User: What surface does this nanobody cover on its target, a nucleotidyltransferase from Chloroflexota?
Target: MERVRERLDEALKALATLDKLVGLPKPTDIERDAAIQRFEYTFEMTWKAAQAYITDQGLLEASSPKNVIRASFKAGLFDEETAEKFMRLVNDRNSTVHTYKEEFAIQLYTRLAGHAALLRLWLVEIQMRIE
Starting nanobody: QVQLAESGGGLVQAGGSLRLSCAASGRTDSLLGMGWFRQAPGKERDFVAGISDVTGNTYYADSVKGRFTITRDNYKNTLYLQMDSLKPEDTAVYYCKGYLATPGPSGDFDVWGQGTLVTVSS

Co-folded model of the target and the binder:
Amino acid sequence: MERVRERLDEALKALATLDKLVGLPKPTDIERDAAIQRFEYTFEMTWKAAQAYITDQGLLEASSPKNVIRASFKAGLFDEETAEKFMRLVNDRNSTVHTYKEEFAIQLYTRLAGHAALLRLWLVEIQMRIE
Amino acid sequence: QVQLAESGGGLVQAGGSLRLSCAASGRTDSLLGMGWFRQAPGKERDFVAGISDVTGNTYYADSVKGRFTITRDNYKNTLYLQMDSLKPEDTAVYYCKGYLATPGPSGDFDVWGQGTLVTVSS
């Protein structure tokens, strides 16, 4: 559907901006904070694209990121192990609301490359289904 | 970086068959999926078939379902499109597309081959 395609395109653009900042060997605090912010936005765009896809397919409506992940797993977009990785990604996303300490931000940054790969996996599977 | 090279195009009569190949080289571990697109003269590039490297799921455009089969040989890093019961409407340049896990140097999440021409005569 056109709405799903539109949201998918937004998510892919957001992901491209995140990918420019993940995996730096010695990121500055500015680069790290920007990467975390791009992760937050990219995650929002990705699960909303997946939500639109689930709705377009007439599947069980899901209104939270974790429920959209569960619906995506049930729809065969990824396996159970990948779904568990997505749940950990969501926990990291929820923790960014309070970027409490530099220690958390440093640790989160080390996981962002993996999180970006997970988000890309989700988007590619949707993309191929709506082609 | 990933490079894609198509082969197997040619001239065939309606009702005939062709098999296209797309050899992937370079950082092929960055591929999440591959697909075939085609562009007839004066038309937009259209999806034909795709395969997910993650799930193994295959996808087909309605116009080719039951006639075309996509397969992937992971050992050879080669994508195939078996085209049976060809019609003049299948005449197009066929392009191989790779879906990248991370963007390439230009920031794009896809990579394309150069294309191979398929002509189906009546």

Reply: It covers two helical stretches of the target, one around L15, A16 and D19, the other from R120 to R129, plus E131 just beyond. The binder's CDR3 reaches both stretches, CDR2 gathers around E125, and framework residues meet E131. Numbering is sequential along each chain, with no antibody scheme. All structures here are models, and binding effects are computed from them rather than measured.

User: The binder's P103, in CDR3, rests against the target's D19. Gain, loss or no change from P103R?

Reply: Essentially no change is predicted, so the starting design stays the parent. Arginine touches A16 and D19 and forms a backbone hydrogen bond with D19. No salt bridge appears, which may be why the positive charge adds little.

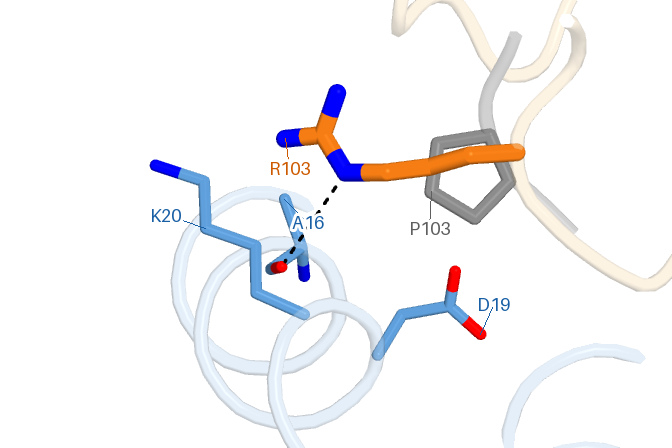
P103R beside the target's A16, D19 and K20, with the old side chain gray, the new one orange and target residues blue. Here and below, any dashes link polar atoms that lie close in one sampled model; the discussion ignores those that don't recur across predictions.

User: In CDR2, I51 grazes the target's M128 and N57 hydrogen-bonds to its E125. Is I51W with N57Y something I'd regret ordering?

Reply: Probably; predicted binding gets worse. Tryptophan still only grazes M128, and tyrosine finds no lasting partner. The lost E125 bond may contribute, though the two mutations can't be separated.

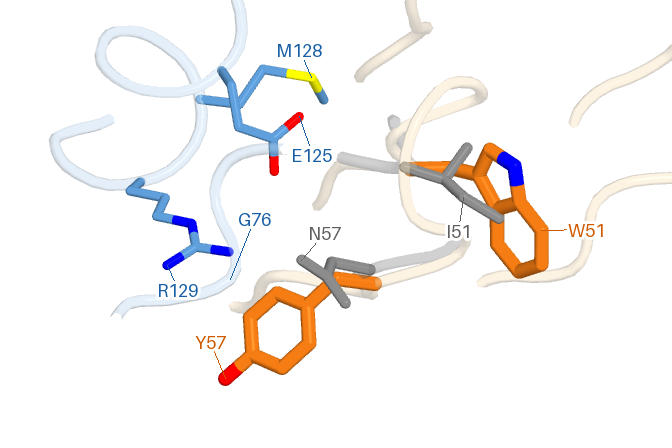
N57Y and I51W with the target's G76, E125, M128 and R129.

User: The binder's G50 brushes the target's M128, and V54 lies against L121. I'm worried G50E with V54G might wreck binding. Should I be?

Reply: Yes, predicted binding is far worse. The mutant has no reliably modelled placement, so its contacts are unknown. Glutamate may put charge and bulk where there is little room, while glycine removes a hydrophobic side chain.

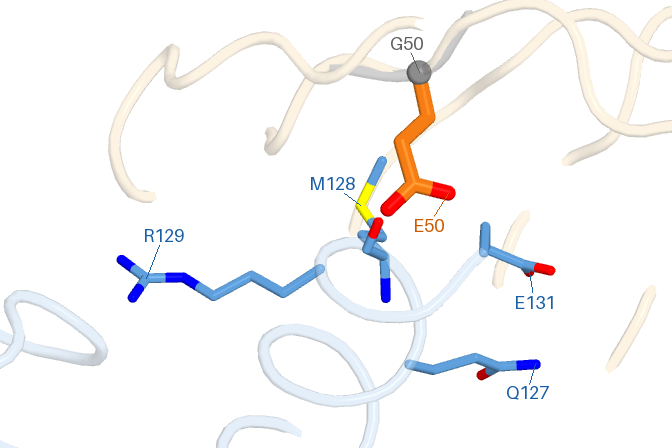
G50E overlaid on the parent's pose, with the target's Q127, M128, R129 and E131.

User: L32 in CDR1 contacts the target's R120 and V124. F109 in CDR3 contacts L15, A16 and R120, with a backbone hydrogen bond to R120. Gain, loss or no change from L32F plus F109D?

Reply: A large predicted loss, again without a dependable binding geometry. Aspartate probably suits the nonpolar L15 and A16 poorly, but crowding from F32 could also be responsible.

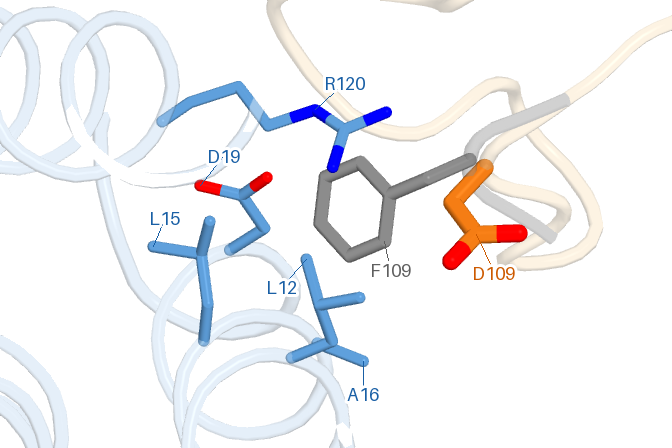
F109D overlaid on the parent's pose, with the target's L12, L15, A16, D19 and R120.

User: Take that same ring against L15, A16 and R120. Would I regret ordering F109V?

Reply: No, it improves predicted binding and becomes the parent. Valine touches only R120, without the backbone bond. The binder's L32 gains the target's L121, but T55 and N57 lose contacts with E125, and K97 loses its salt bridge to E131. These contacts don't explain the gain.

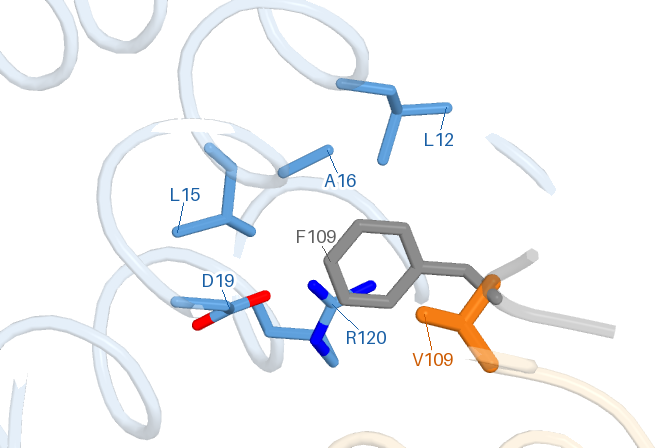
F109V with the target's L12, L15, A16, D19 and R120.

User: P103 still sits against the target's D19. Should I worry about P103F?

Reply: Yes, binding is predicted to worsen. The ring contacts L15 and A16 instead of D19. The binder's N57 and K97 recover their polar contacts, while L32 leaves L121. Proline's rigidity may matter in this version of the loop.

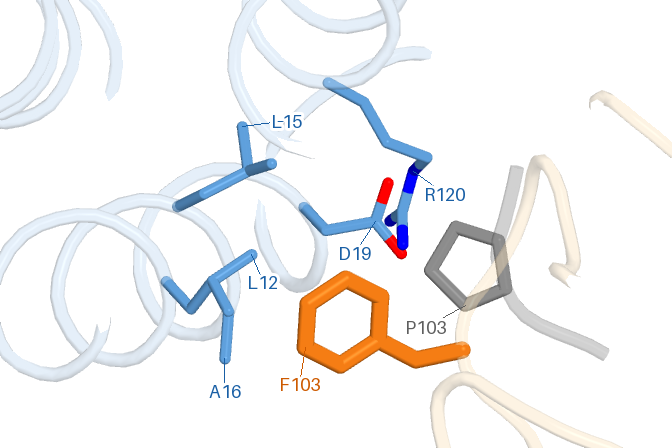
P103F with the target's L12, L15, A16, D19 and R120.

User: In CDR3, S106 has no stable target contact and V109 touches R120. Gain, loss or no change from S106G with V109F?

Reply: A predicted loss. G106 stays out of contact, while F109 regains its original partners, as do T55, N57 and K97. This is just the starting design plus S106G, so undoing the valine's advantage may be explanation enough.

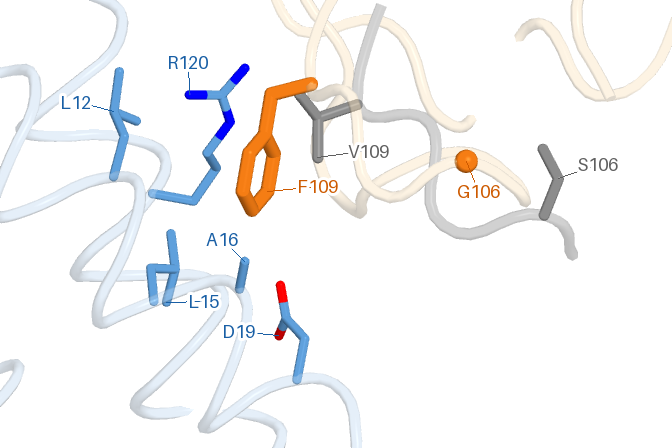
V109F and S106G with the target's L12, L15, A16, D19 and R120.

User: What about a small residue in place of the proline against D19? Is P103A an order I'd regret?

Reply: Probably; modelled binding weakens. Alanine scarcely reaches D19. As with P103F, N57 and K97 regain their bonds and L32 loses L121. With valine at 109, the loop seems to prefer proline.

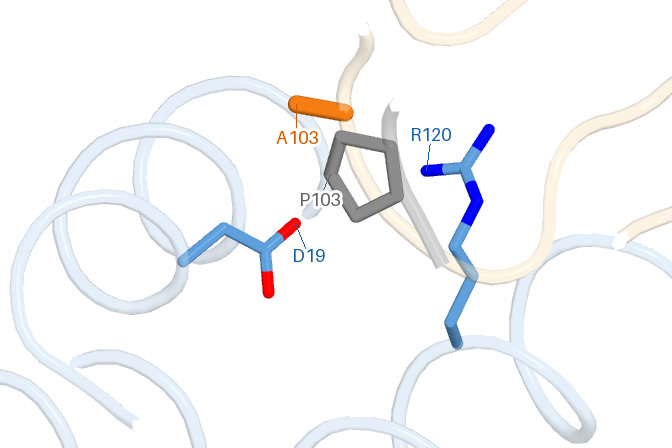
P103A with the target's D19 and R120.

User: T102 in CDR3 skims the target's A117 and R120, and V109 touches R120. Could T102F with V109F wreck binding?

Reply: Yes, it is predicted to be far worse. F102 rests against A117, and F109 contacts L15, A16, D19 and R120, with its backbone bond restored. The added contacts don't account for this, though two bulky rings might strain the loop.

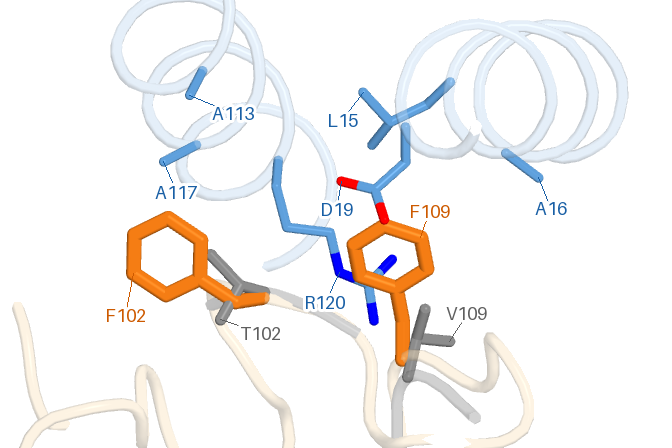
V109F and T102F with the target's L15, A16, D19, A113, A117 and R120.

User: The parent still has P103 on D19 and V109 on R120. Gain, loss or no change from P103A and V109F together?

Reply: A predicted gain, and this mutant becomes the parent. A103 touches A16 and makes a backbone hydrogen bond with D19. F109 now reaches L12 as well as L15, A16 and R120, and the binder's T55, N57 and K97 recover their contacts.

Either mutation alone falls below the valine parent, since V109F simply restores the starting design. The positions therefore appear coupled, perhaps because alanine lets the ring settle further into the hydrophobic patch.

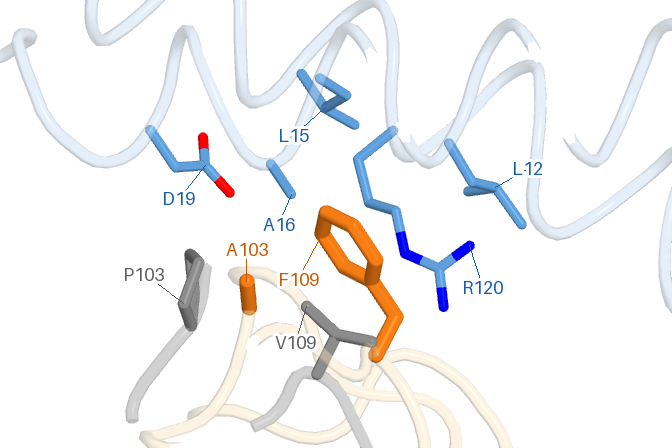
V109F and P103A with the target's L12, L15, A16, D19 and R120.

User: With A103 on A16 and D19, and F109 on that patch, would I regret A103D plus F109Y?

Reply: Probably; predicted binding drops sharply. D103 brings a negative charge close to the target's D19, a likely repulsion. Y109 hydrogen-bonds to D19 and, through the backbone, to R120, but loses L12 and L15. The binder's T102 also loses contact with D19. Either mutation could contribute.

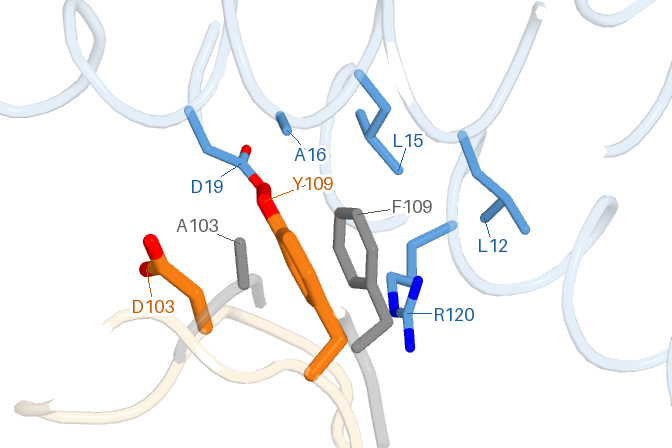
F109Y and A103D with the target's L12, L15, A16, D19 and R120.

User: Back in CDR2, G50 brushes the target's M128 and V54 contacts L121. Should I be worried about G50Y with V54M?

Reply: Yes, the prediction is much worse. Y50 meets V124 and M128, and M54 extends to F78, D79 and T82 while keeping L121. However, the binder's T55 trades E125 for F78, and F37 loses E131. The added bulk may displace this side of the nanobody.

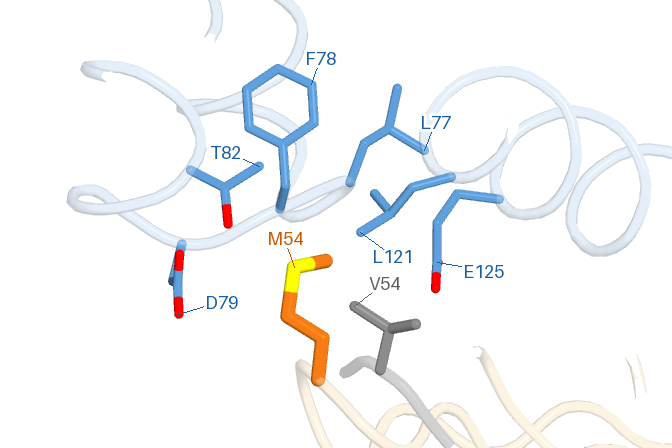
V54M with the target's L77, F78, D79, T82, L121 and E125.

User: N57 hydrogen-bonds to the target's E125, and T102 now lies against D19. Gain, loss or no change from N57L plus T102P?

Reply: A large predicted loss. Leucine can't make that bond and only grazes R129, while P102 shifts to A116, A117 and R120. The binder's D110 gains a salt bridge with R120, but T55 loses E125 and A103 loses A16. Both loops seem disturbed, so neither mutation takes the blame alone.

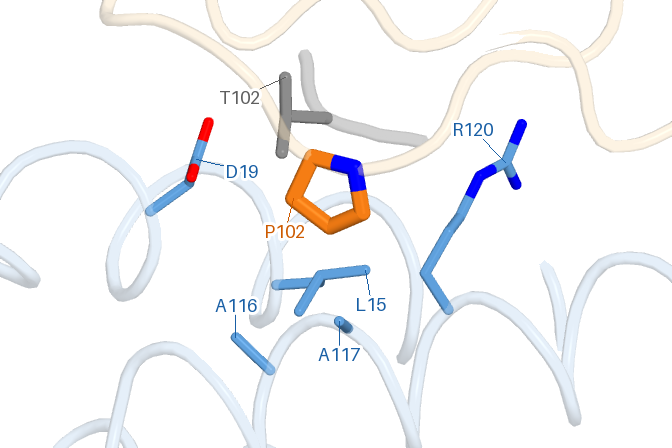
T102P with the target's L15, D19, A116, A117 and R120.

User: Neither S30 in CDR1 nor D108 in CDR3 keeps contact with the target. Is S30E with D108S something I'd regret ordering?

Reply: No, computed binding improves, making this the parent. Neither new residue has a lasting target contact, so contacts offer no explanation. Moving a negative charge could affect loop shape or longer-range electrostatics, and either mutation might be responsible.

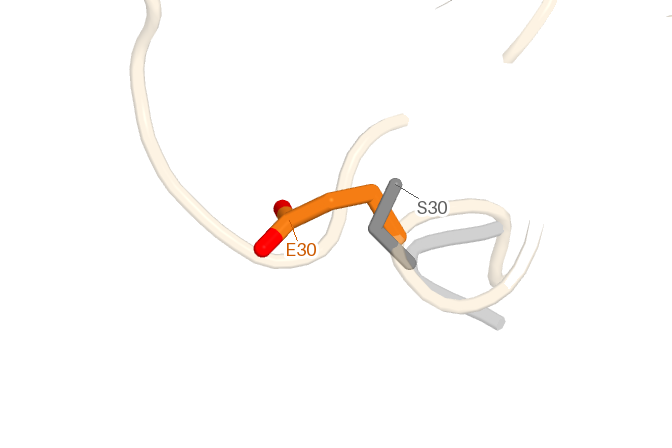
S30E, with no target residue near enough to be drawn.

User: F109 lies against the target's L12, L15, A16 and R120. I'm worried about F109Y by itself. Should I be?

Reply: Yes, predicted binding weakens. Tyrosine keeps those contacts and adds hydrogen bonds to D19 and the backbone of A16, but the binder's A103 loses its hold on both. The hydroxyl may be competing with A103 for the same site.

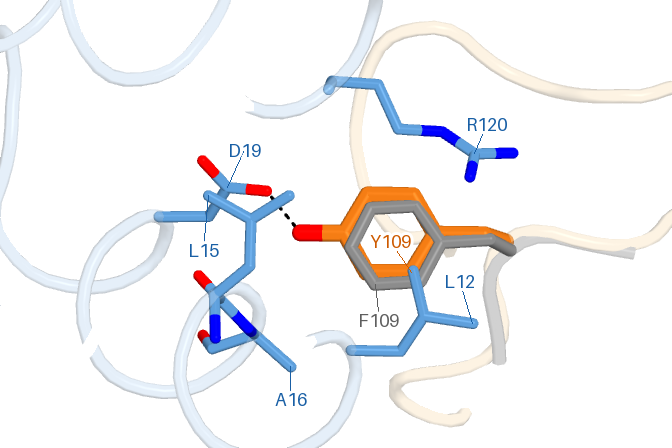
F109Y with the target's L12, L15, A16, D19 and R120.

User: Y99 in CDR3 spans the target's V124, Q127 and M128 and hydrogen-bonds to E131, while T102 now just brushes D19. Gain, loss or no change from Y99S with T102H?

Reply: A large predicted loss. Serine keeps only V124, while histidine hydrogen-bonds to D19. Elsewhere on the binder, L32 gains R120, but N57 loses its E125 bond, T55 loosens against E125 and F109 loses L12. Removing tyrosine's broad contact is a plausible cause, although T102H is not isolated.

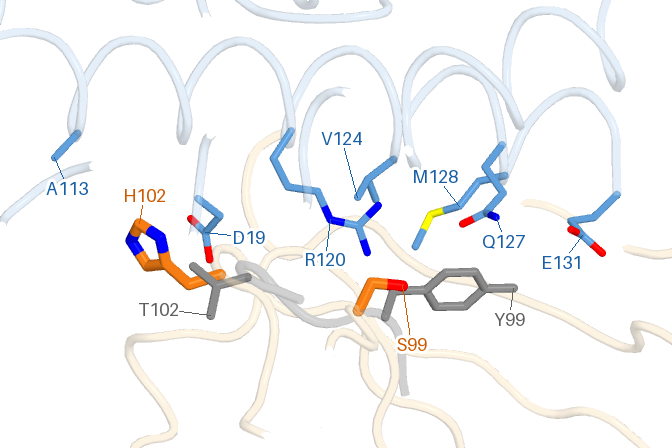
Y99S and T102H with the target's D19, A113, R120, V124, Q127, M128 and E131.

User: Which design comes out best, and what does this target want?

Reply: The best carries S30E, P103A and D108S. It is predicted to bind far better than the starting design, with a confidently modelled interface.
Final nanobody: QVQLAESGGGLVQAGGSLRLSCAASGRTDELLGMGWFRQAPGKERDFVAGISDVTGNTYYADSVKGRFTITRDNYKNTLYLQMDSLKPEDTAVYYCKGYLATAGPSGSFDVWGQGTLVTVSS

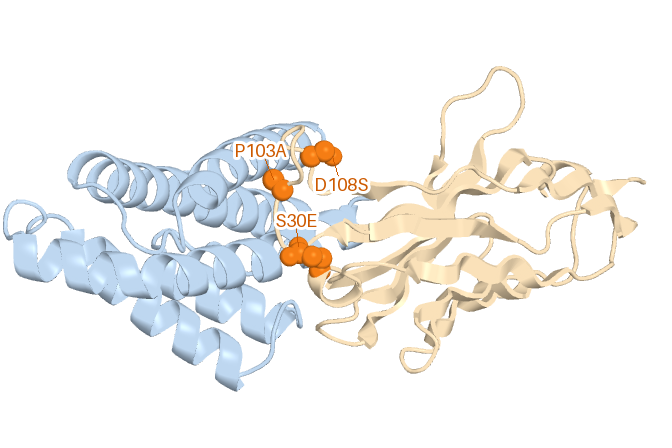
The final complex, target pale blue and binder pale orange, with side chains that differ from the start as orange spheres.

The predictions favor a hydrophobic residue at binder position 109, ideally phenylalanine against the target's L12, L15, A16 and R120, paired with a small A103 whose backbone bonds to D19. Choose these positions together, because with proline at 103, valine does better at 109.

Along the other helix, the best model keeps hydrophobic L32 and V54 on the target's L121 and aromatic Y99 across V124, Q127 and M128. The binder's S52, T55, N57 and Y59 hydrogen-bond to E125, and K97 pairs with E131. None of these is mutated alone, so their individual worth is uncertain.

The predictions disfavor tyrosine at 109, and mutants that put aspartate at 103 or 109, enlarge G50, or replace N57, Y99 or T102, though that evidence comes from paired mutations. Extra contacts alone are a poor guide. What the models favor is a close hydrophobic fit for CDR3, with polar partners for the target's acidic residues.